Designing an antibody Fv against a PqqD family protein

A glutamate on a helix is the most distinctive residue of this site on the PqqD family protein from Methylocystis echinoides: the starting antibody meets it with both aromatic and positively charged side chains. All structures and effects on binding described here are a prediction model's presumably reasonable guesses, not measurements.

Target: MQPDCKRVYKRVEGVEFNETHDGMLVYDETGEKVHFVNLTASAILELCDGETDVEDMTNIMQEAFDLPAPPVEEVNECVTVLLSQGLIRVCGQS

Starting design: VH: QVQLQQPGAEVVKPGASVRLSCKASGYNFRHFIMNWVKQRPGQGLEWIGNIYAYLGIINHNEKFKSKATLTADTSSSTAYMQLSSLTSDDSAVYYCARSSRFAPRFRYWGQGTTLTVSS VL: DVQMTQSPASLSVSVGETVTITCRASENVYNYVAWYQQKQGKSPQLLVYAGSKLAAGVPSRFSGSGSGTQYSLKINSLQSEDFGSYYCQHYYNGVFTFGSGTKLEIK

Here is the predicted structure of the unmutated complex.
Amino acid sequence: MQPDCKRVYKRVEGVEFNETHDGMLVYDETGEKVHFVNLTASAILELCDGETDVEDMTNIMQEAFDLPAPPVEEVNECVTVLLSQGLIRVCGQS
Amino acid sequence: QVQLQQPGAEVVKPGASVRLSCKASGYNFRHFIMNWVKQRPGQGLEWIGNIYAYLGIINHNEKFKSKATLTADTSSSTAYMQLSSLTSDDSAVYYCARSSRFAPRFRYWGQGTTLTVSS
Amino acid sequence: DVQMTQSPASLSVSVGETVTITCRASENVYNYVAWYQQKQGKSPQLLVYAGSKLAAGVPSRFSGSGSGTQYSLKINSLQSEDFGSYYCQHYYNGVFTFGSGTKLEIK
């Protein structure tokens, strides 16, 4: 569990964002697919920059959304979904 | 504790430029957006613009686009606003305020800098 | 650009009364509306965001409501510490706009 908080992810190349009022439409140029991600997932996707580890993501999310605690479970679940959708890849460990 | 520290006052001559500062602490500076707000005596709040250092994005209220230049120094966690060609209309309190891209609200504010343009 | 028409511009009321301040947008703003209180000589403070969500530490006598183009801030059972100025704020596409403000004076 603790080693996963140091993992770093990066958005795959060619992913385009189109903001909506409820989240984002994400265009996957390789498959000509459109994914909808809600507001929380779009924030996490933006933070998948190849430099921000999961611990930093949870702290940034906590502050950005005024949460009482870092949203560790929610971030981990979201990253798993984004991986399965092919929108991000593992980039290393910090 | 999130804190935004601003100098209390600045006095400048008409026609000059001034650079106002907002030093942030207690959070990851580059991943949040710094906003600037003007309030003349007895008047309402006017949003000037903001800067998001992480993505290099700057937005302006069109009214202030030629008046205000926004920069940030992530190594010192400090946002700057330069005001040019100062006139008495620029005499006001200037606030910095933090927002984020996905939570567009100003929860944290500086105490404000009172700018006096002395004629 | 979205215009925010805030009313009333000023209001004199007694402690214990219920106050409603409104903001009307020139077009649908999708609940991207916040409300701020500013006491004399102080920085503004966030009261309500996302149209109706109360910021941490704000007393429950404050509430926000609305949808589309019409948004309201309500103060139930006004307290002496509630006087000051109130501002609505709209967000769209990286840009913020404040309403003109409402000065609340306690009589």
């Amino acid at each position: 569990m603790q080693p996963d908080c140091k993992r770093v992810y990066k958005r795959v190349e060619g992913v385009e964002f189109n903001e909506t009022h409820d989240g984002m439409l994400v265009y996957d140029e390789t498959g000509e697919k459109v994914h909808f991600v809600n507001l929380t997932a779009s924030a996490i996707l933006e933070l998948c920059d190849g430099e921000t580890d999961v611990e930093d993501m949870t702290n940034i999310m906590q502050e950005a959304f005024d949460l009482p605690a870092p949203p560790v479970e929610e971030v981990n679940e979201c990253v798993t979904v984004l991986l399965s959708q092919g929108l991000i890849r593992v980039c290393g460990q910090s | 504790q999130v804190q935004l520290q601003q100098p209390g006052a600045e006095v400048v001559k008409p026609g000059a430029s001034v650079r106002l500062s907002c030093k942030a602490s207690g959070y990851n500076f580059r991943h949040f957006i710094m906003n600037w707000v003007k309030q003349r005596p007895g008047q309402g709040l006017e949003w000037i613009g903001n800067i998001y250092a992480y993505l290099g994005i700057i937005n302006h209220n069109e009214k202030f686009k030629s008046k205000a230049t926004l920069t940030a120094d992530t190594s010192s966690s400090t946002a700057y606003m330069q005001l040019s060609s100062l006139t008495s209309d620029d005499s006001a309190v200037y606030y910095c305020a933090r927002s984020s891209r996905f939570a567009p609200r100003f929860r944290y504010w500086g105490q404000g800098t009172t700018l006096t343009v002395s004629s | 650009d979205v215009q925010m028409t805030q009313s009333p511009a000023s209001l004199s009321v007694s402690v214990g009364e219920t106050v409603t301040i409104t903001c009307r947008a020139s077009e649908n703003v999708y609940n991207y509306v916040a409300w701020y209180q500013q006491k004399q000589g102080k920085s503004p403070q966030l009261l309500v965001y996302a149209g109706s969500k109360l910021a941490a530490g704000v007393p429950s006598r404050f509430s926000g409501s609305g949808s589309g183009t019409q948004y309201s801030l309500k103060i139930n059972s006004l307290q002496s510490e509630d006087f000051g100025s109130y501002y609505c704020q709209h967000y769209y596409n990286g840009v913020f706009t404040f309403g003109s403000g409402t000065k609340l004076e306690i009589k």

Numbering is sequential along each chain, with no antibody scheme. That glutamate is target Glu46, contacted by heavy-chain Tyr52, Tyr54, Arg101 and Phe102. Around it the target offers nonpolar surface, including Leu47, Ile60 and Ala64, and further acids, including Glu63 and Asp66. The light chain meets target His21. Each trial starts from the best design so far and is compared with it.

1. Heavy-chain Arg105Gln, in CDR-H3, ranks about the same and is not kept. Arginine forms a salt bridge with target Asp66, whereas glutamine finds no lasting contact. The bridge may be dispensable because heavy-chain Arg107 also pairs with that acid.

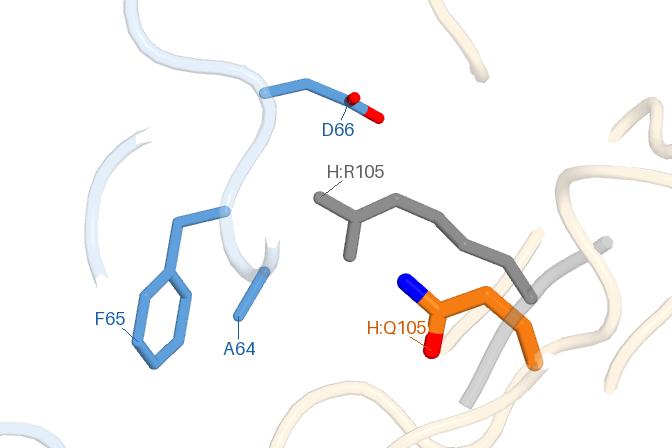
Heavy-chain Arg105Gln is shown with the old side chain gray, the new one orange, and target Ala64, Phe65 and Asp66 blue. Here and below, any dashes link polar atoms that lie close in one sampled model; the text counts only contacts that most of the models share.

2. Heavy-chain Arg98Asn, in CDR-H3, scores above the starting design and is carried forward. A salt bridge with target Glu63 gives way to a glancing contact from the shorter, neutral asparagine. The contacts do not explain this gain.

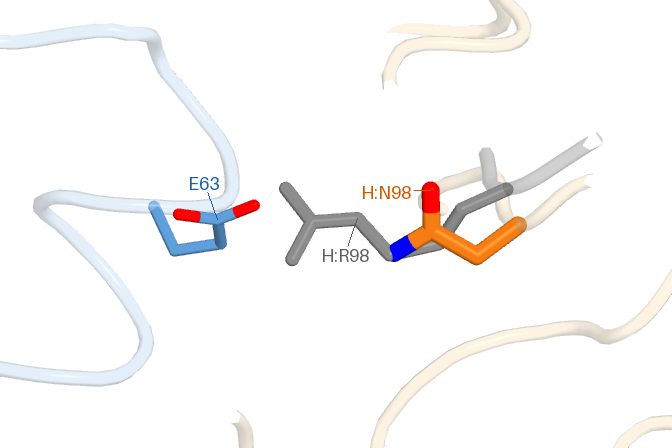
Heavy-chain Arg98Asn is shown beside target Glu63.

3. Heavy-chain Asn28Arg + light-chain Gly94Lys ranks better, and both substitutions stay. In CDR-H1, arginine preserves asparagine's packing against target Ile60 and adds a salt bridge to Asp56. In CDR-L3, lysine pairs with target Glu19, where glycine had no stable contact. Long, positive side chains plausibly suit these acids, though neither substitution can be credited alone.

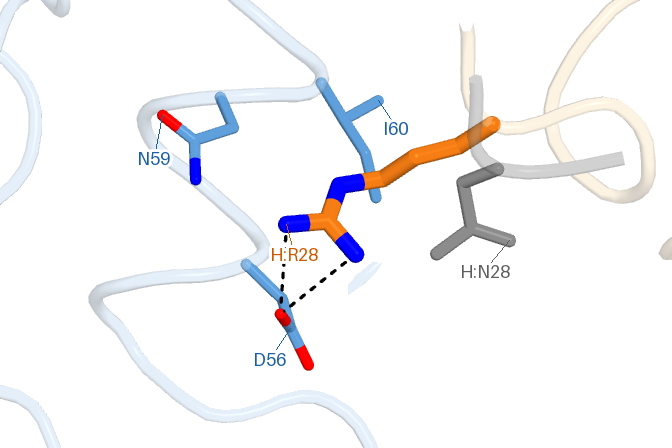
Heavy-chain Asn28Arg appears with target Asp56, Asn59 and Ile60.

4. Heavy-chain His31Tyr, in CDR-H1, leaves the ranking essentially unchanged and is set aside. Histidine rests against target Ile60, while the larger tyrosine also reaches Leu47 and hydrogen-bonds to Thr52. Extra contacts need not make a better design.

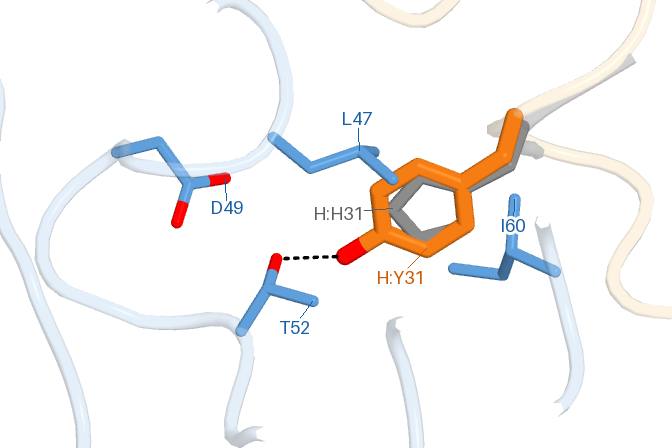
Heavy-chain His31Tyr appears with target Leu47, Asp49, Thr52 and Ile60.

5. Heavy-chain His31Tyr + Asn98Arg scores about level with the best design so far and is not adopted. Tyrosine again adds contacts with target Leu47 and Thr52, and arginine recovers its bridge to Glu63. Elsewhere, heavy-chain Arg30 and Arg105 gain salt bridges, but Arg28 loses some packing and Arg105 a hydrogen bond. These shifts may offset one another.

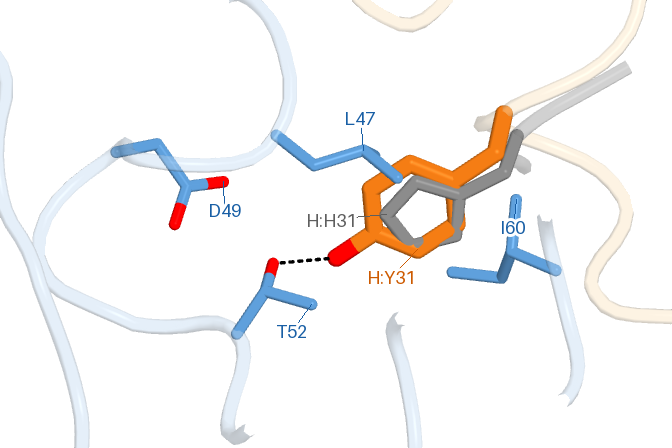
Heavy-chain His31Tyr is drawn among target Leu47, Asp49, Thr52 and Ile60.

6. Heavy-chain Phe102Ala, in CDR-H3, is predicted to bind far more weakly and is discarded. The phenyl ring lies across target Ser42, Ala43 and Glu46, whereas alanine touches only Phe65. Heavy-chain Tyr52 also loses its hydrogen bond to target Glu46. A methyl group is probably too small to cover this face of the helix.

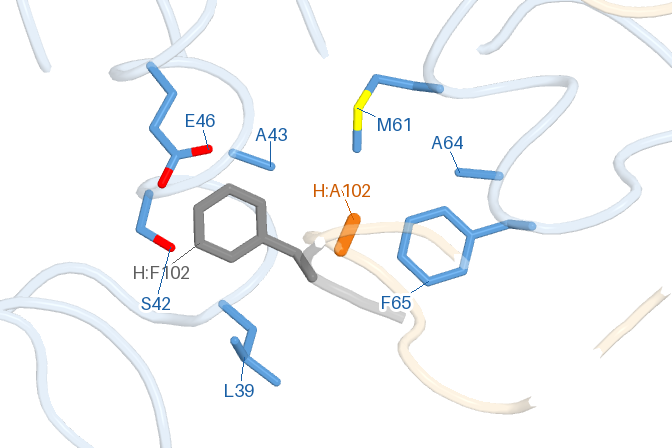
Heavy-chain Phe102Ala is shown with target residues including Ser42, Ala43, Glu46 and Phe65.

7. Heavy-chain His31Tyr + Ser100Ala ranks better and becomes the best design so far. Tyrosine makes the contacts seen before, and in CDR-H3 alanine sits against target Ala64, as serine did. Heavy-chain Arg105 gains a bridge to target Asp66. Since His31Tyr alone makes little difference, the gain points to Ser100Ala, by itself or together with the tyrosine. Removing a hydroxyl may suit the target's nonpolar Ala64.

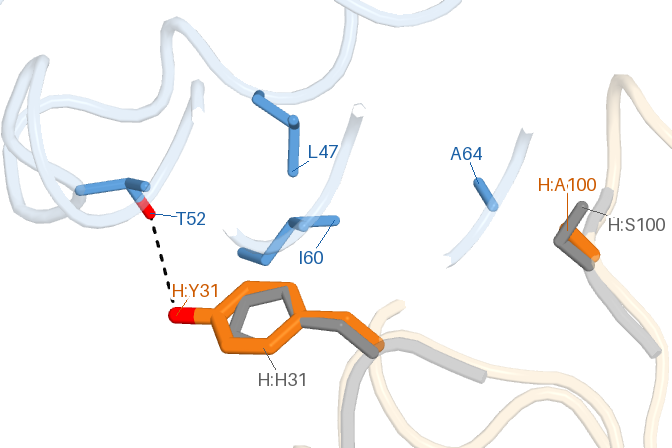
Heavy-chain His31Tyr + Ser100Ala appears with target Leu47, Thr52, Ile60 and Ala64.

8. Heavy-chain Tyr31Glu + heavy-chain Tyr54Glu + light-chain Tyr30Leu scores far below the best design so far and is dropped. The variant cannot be placed reliably on the target. Previously, both heavy-chain rings leaned on target Leu47, with Tyr54 hydrogen-bonding to target Asp49 and the Glu46 backbone, while the light-chain ring met target His21. Lost packing and repulsion between acids are both plausible causes.

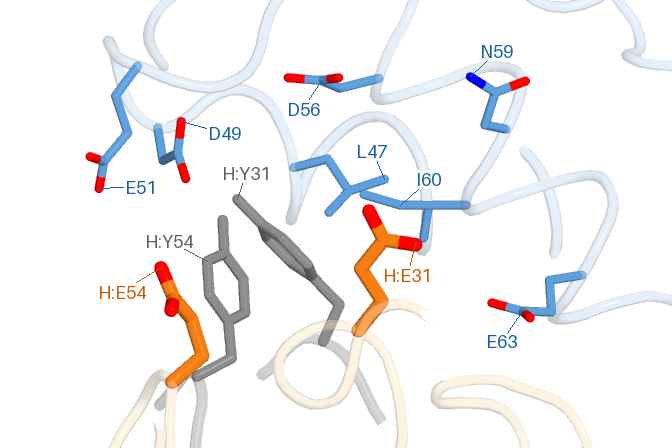
Heavy-chain Tyr54Glu + Tyr31Glu is overlaid on the earlier pose, with target residues including Leu47, Asp49 and Ile60.

9. With heavy-chain Tyr27Lys, in CDR-H1, the design ranks far worse, so tyrosine stays. The ring only grazes target Glu63, yet the lysine variant has no dependable binding arrangement. Direct contacts do not account for the loss, although an effect on loop shape is possible.

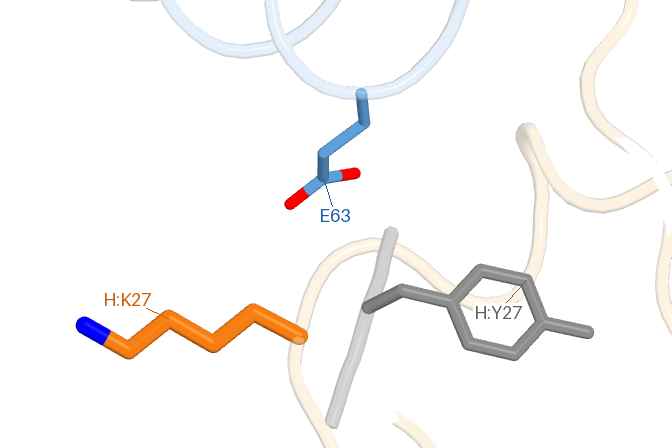
Heavy-chain Tyr27Lys is drawn with target Glu63.

10. Heavy-chain Arg101Ser + heavy-chain Phe102Trp + light-chain Tyr32His is predicted to bind much more weakly and is not kept. Serine gives up arginine's salt bridges to target Glu19 and Glu46. Tryptophan leaves target Leu39 and Ser42, spreads over Leu47, Ile60, Ala64 and Phe65, and hydrogen-bonds to Glu46. Histidine preserves the contacts with target His21. The lost charge or the repositioned ring may be responsible, but this trial cannot separate the substitutions.

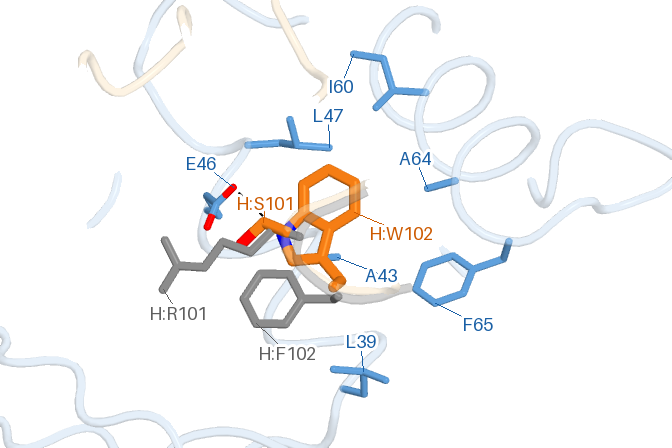
Heavy-chain Phe102Trp + Arg101Ser appears with target residues including Leu39, Glu46, Ile60 and Phe65.

11. Heavy-chain Tyr31Leu + light-chain Tyr92His ranks far worse and is discarded. Leucine cannot reproduce the hydrogen bond to target Thr52, and histidine replaces a CDR-L3 ring that rested on target His21. Either change could matter, but the predicted complex is too uncertain to show new contacts.

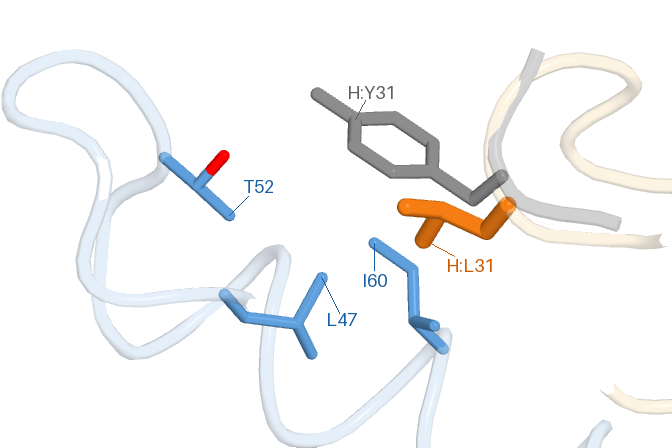
Heavy-chain Tyr31Leu is overlaid on the earlier pose beside target Leu47, Thr52 and Ile60.

12. Heavy-chain Arg30Asn + Arg101Lys scores far below the best design so far, and neither substitution stays. Arg30 only brushes target Glu51, whereas Arg101 bridges target Glu19 and Glu46. Lysine keeps the charge but lacks the broad guanidinium group that may help span those acids. This is tentative, since the substitutions come together and the variant's placement is unreliable.

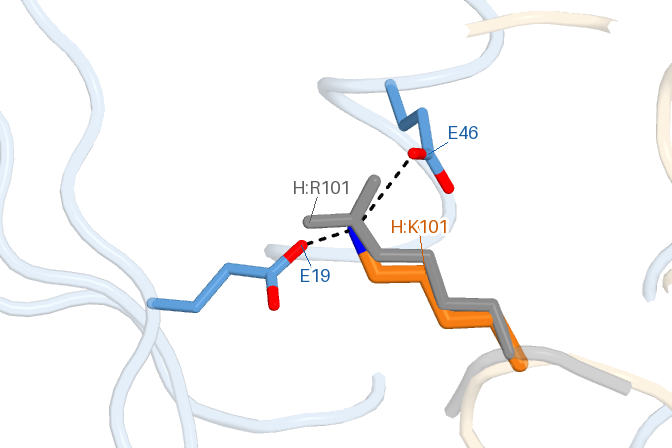
Heavy-chain Arg101Lys is shown with target Glu19 and Glu46.

13. For heavy-chain Tyr52Lys + Arg107Lys, predicted binding is much weaker, and the pair is dropped. In CDR-H2, Lys52 replaces a hydrogen bond to target Glu46 with a salt bridge. In CDR-H3, Lys107 keeps the bridge to target Asp66 but loses the packing. Heavy-chain Tyr54 also loses its packing against target Leu47 and its hydrogen bond to Asp49, suggesting that matched charges cannot make up for a poorer fit.

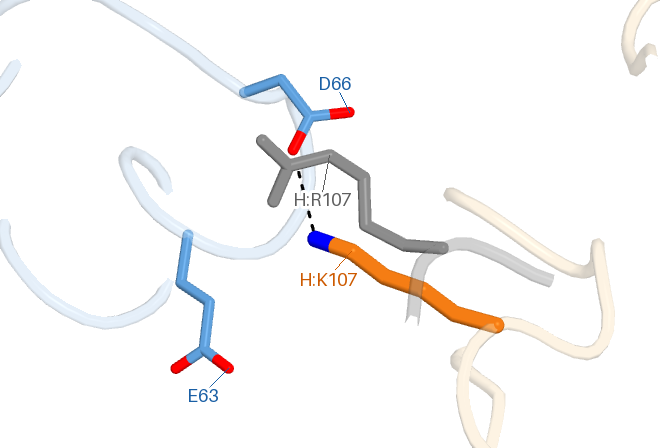
Heavy-chain Arg107Lys appears with target Glu63 and Asp66.

14. Heavy-chain Arg30Lys + Tyr31Gly ranks much worse and is set aside. Glycine only skims the target, while lysine takes over tyrosine's contacts with target Leu47, Thr52 and Ile60 and bridges to Asp49. Heavy-chain Phe32 comes off target Ile60 and Ala64, and heavy-chain Tyr52 loses its hydrogen bond. The interface appears to rearrange at the expense of aromatic packing.

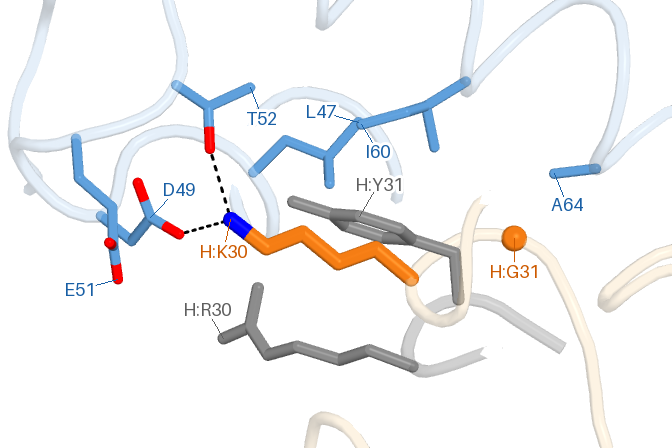
Heavy-chain Arg30Lys + Tyr31Gly is shown with the old binder overlaid on the new pose, near target Leu47, Asp49, Thr52 and Ile60.

15. Heavy-chain Tyr27Arg + Arg28Tyr + Asn98Arg is predicted to bind more tightly, and all are carried forward. Tyr28 trades a salt bridge for hydrogen bonds to target Asp56 and Asn59, lying against both and against Ile60. Arg98 restores the bridge to target Glu63, while position 27 swaps a faint contact with target Glu63 for one with Asp56. Arg98 offered no advantage earlier, so the new ring is a plausible contributor, though its effect is not isolated.

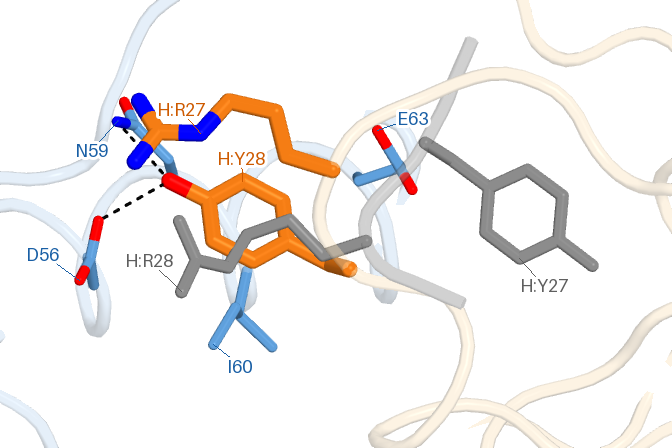
Heavy-chain Arg28Tyr + Tyr27Arg appears with target Asp56, Asn59, Ile60 and Glu63.

16. Heavy-chain Arg27Gly + Tyr28Pro + Phe102Ser scores far below the best design so far and is not kept. No trustworthy arrangement of the complex emerges. The variant lacks the rings that covered the target around Asn59 and Ala43, and glycine and proline may also reshape CDR-H1. The loss is consistent with that of Phe102Ala.

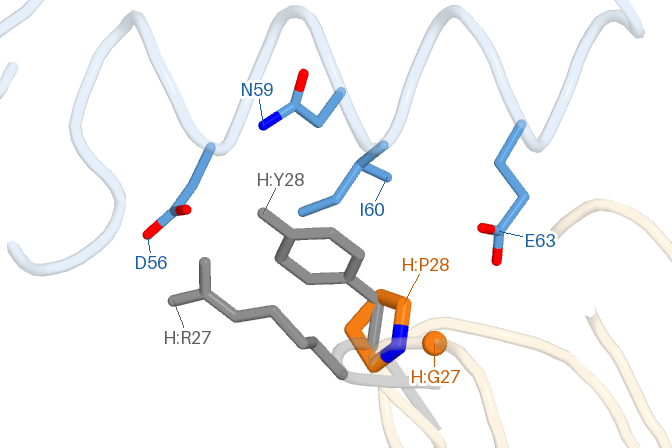
Heavy-chain Tyr28Pro + Arg27Gly is overlaid on the earlier pose beside target Asp56, Asn59, Ile60 and Glu63.

The overall best design comes from trial 15 and ranks far better than the start, with a confidently predicted interface. It carries heavy-chain Tyr27Arg + Asn28Tyr + His31Tyr + Ser100Ala and light-chain Gly94Lys, although that lysine's bridge to target Glu19 is no longer evident. Heavy-chain position 98 is back to its original arginine.

Final design: VH: QVQLQQPGAEVVKPGASVRLSCKASGRYFRYFIMNWVKQRPGQGLEWIGNIYAYLGIINHNEKFKSKATLTADTSSSTAYMQLSSLTSDDSAVYYCARSARFAPRFRYWGQGTTLTVSS VL: DVQMTQSPASLSVSVGETVTITCRASENVYNYVAWYQQKQGKSPQLLVYAGSKLAAGVPSRFSGSGSGTQYSLKINSLQSEDFGSYYCQHYYNKVFTFGSGTKLEIK

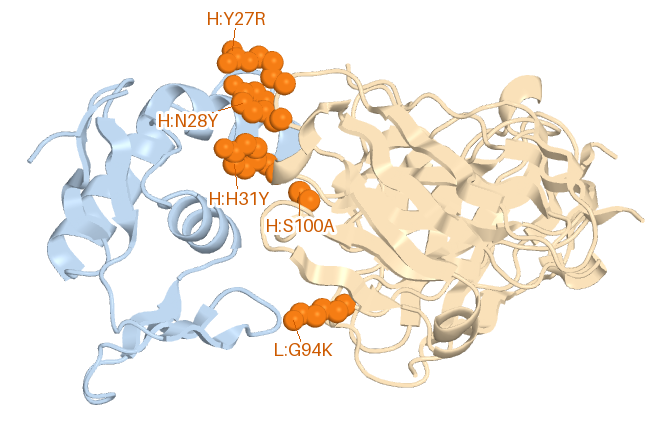
The final complex is shown with the target pale blue, the binder pale orange, and side chains that differ from the start as orange spheres.

The predictions favor aromatic rings over this target's helices, with arginines reaching its acids. At the centre, heavy-chain Phe102 covers the target from Leu39 to Glu46, while heavy-chain Tyr52, Tyr54 and Arg101 supply hydrogen bonds and charge around that glutamate. Phe102 has the clearest support, since shrinking it alone is very costly.

Around target Ile60 and Ala64, the favored design uses heavy-chain Tyr28, Tyr31 and Phe32, with a small nonpolar residue at position 100. Heavy-chain Arg107 pairs with target Asp66, and light-chain Tyr30, Tyr32 and Tyr92 gather around target His21.

The predictions argue against replacing the contacting rings with small or charged residues, and against disturbing heavy-chain Arg101, though most of that evidence comes from combined substitutions. Positive charge needs judging position by position. In the heavy chain, the Arg105 bridge appears dispensable, the Arg98 bridge brings no clear benefit of its own, and position 27 fares badly with lysine alone yet accepts arginine alongside other changes.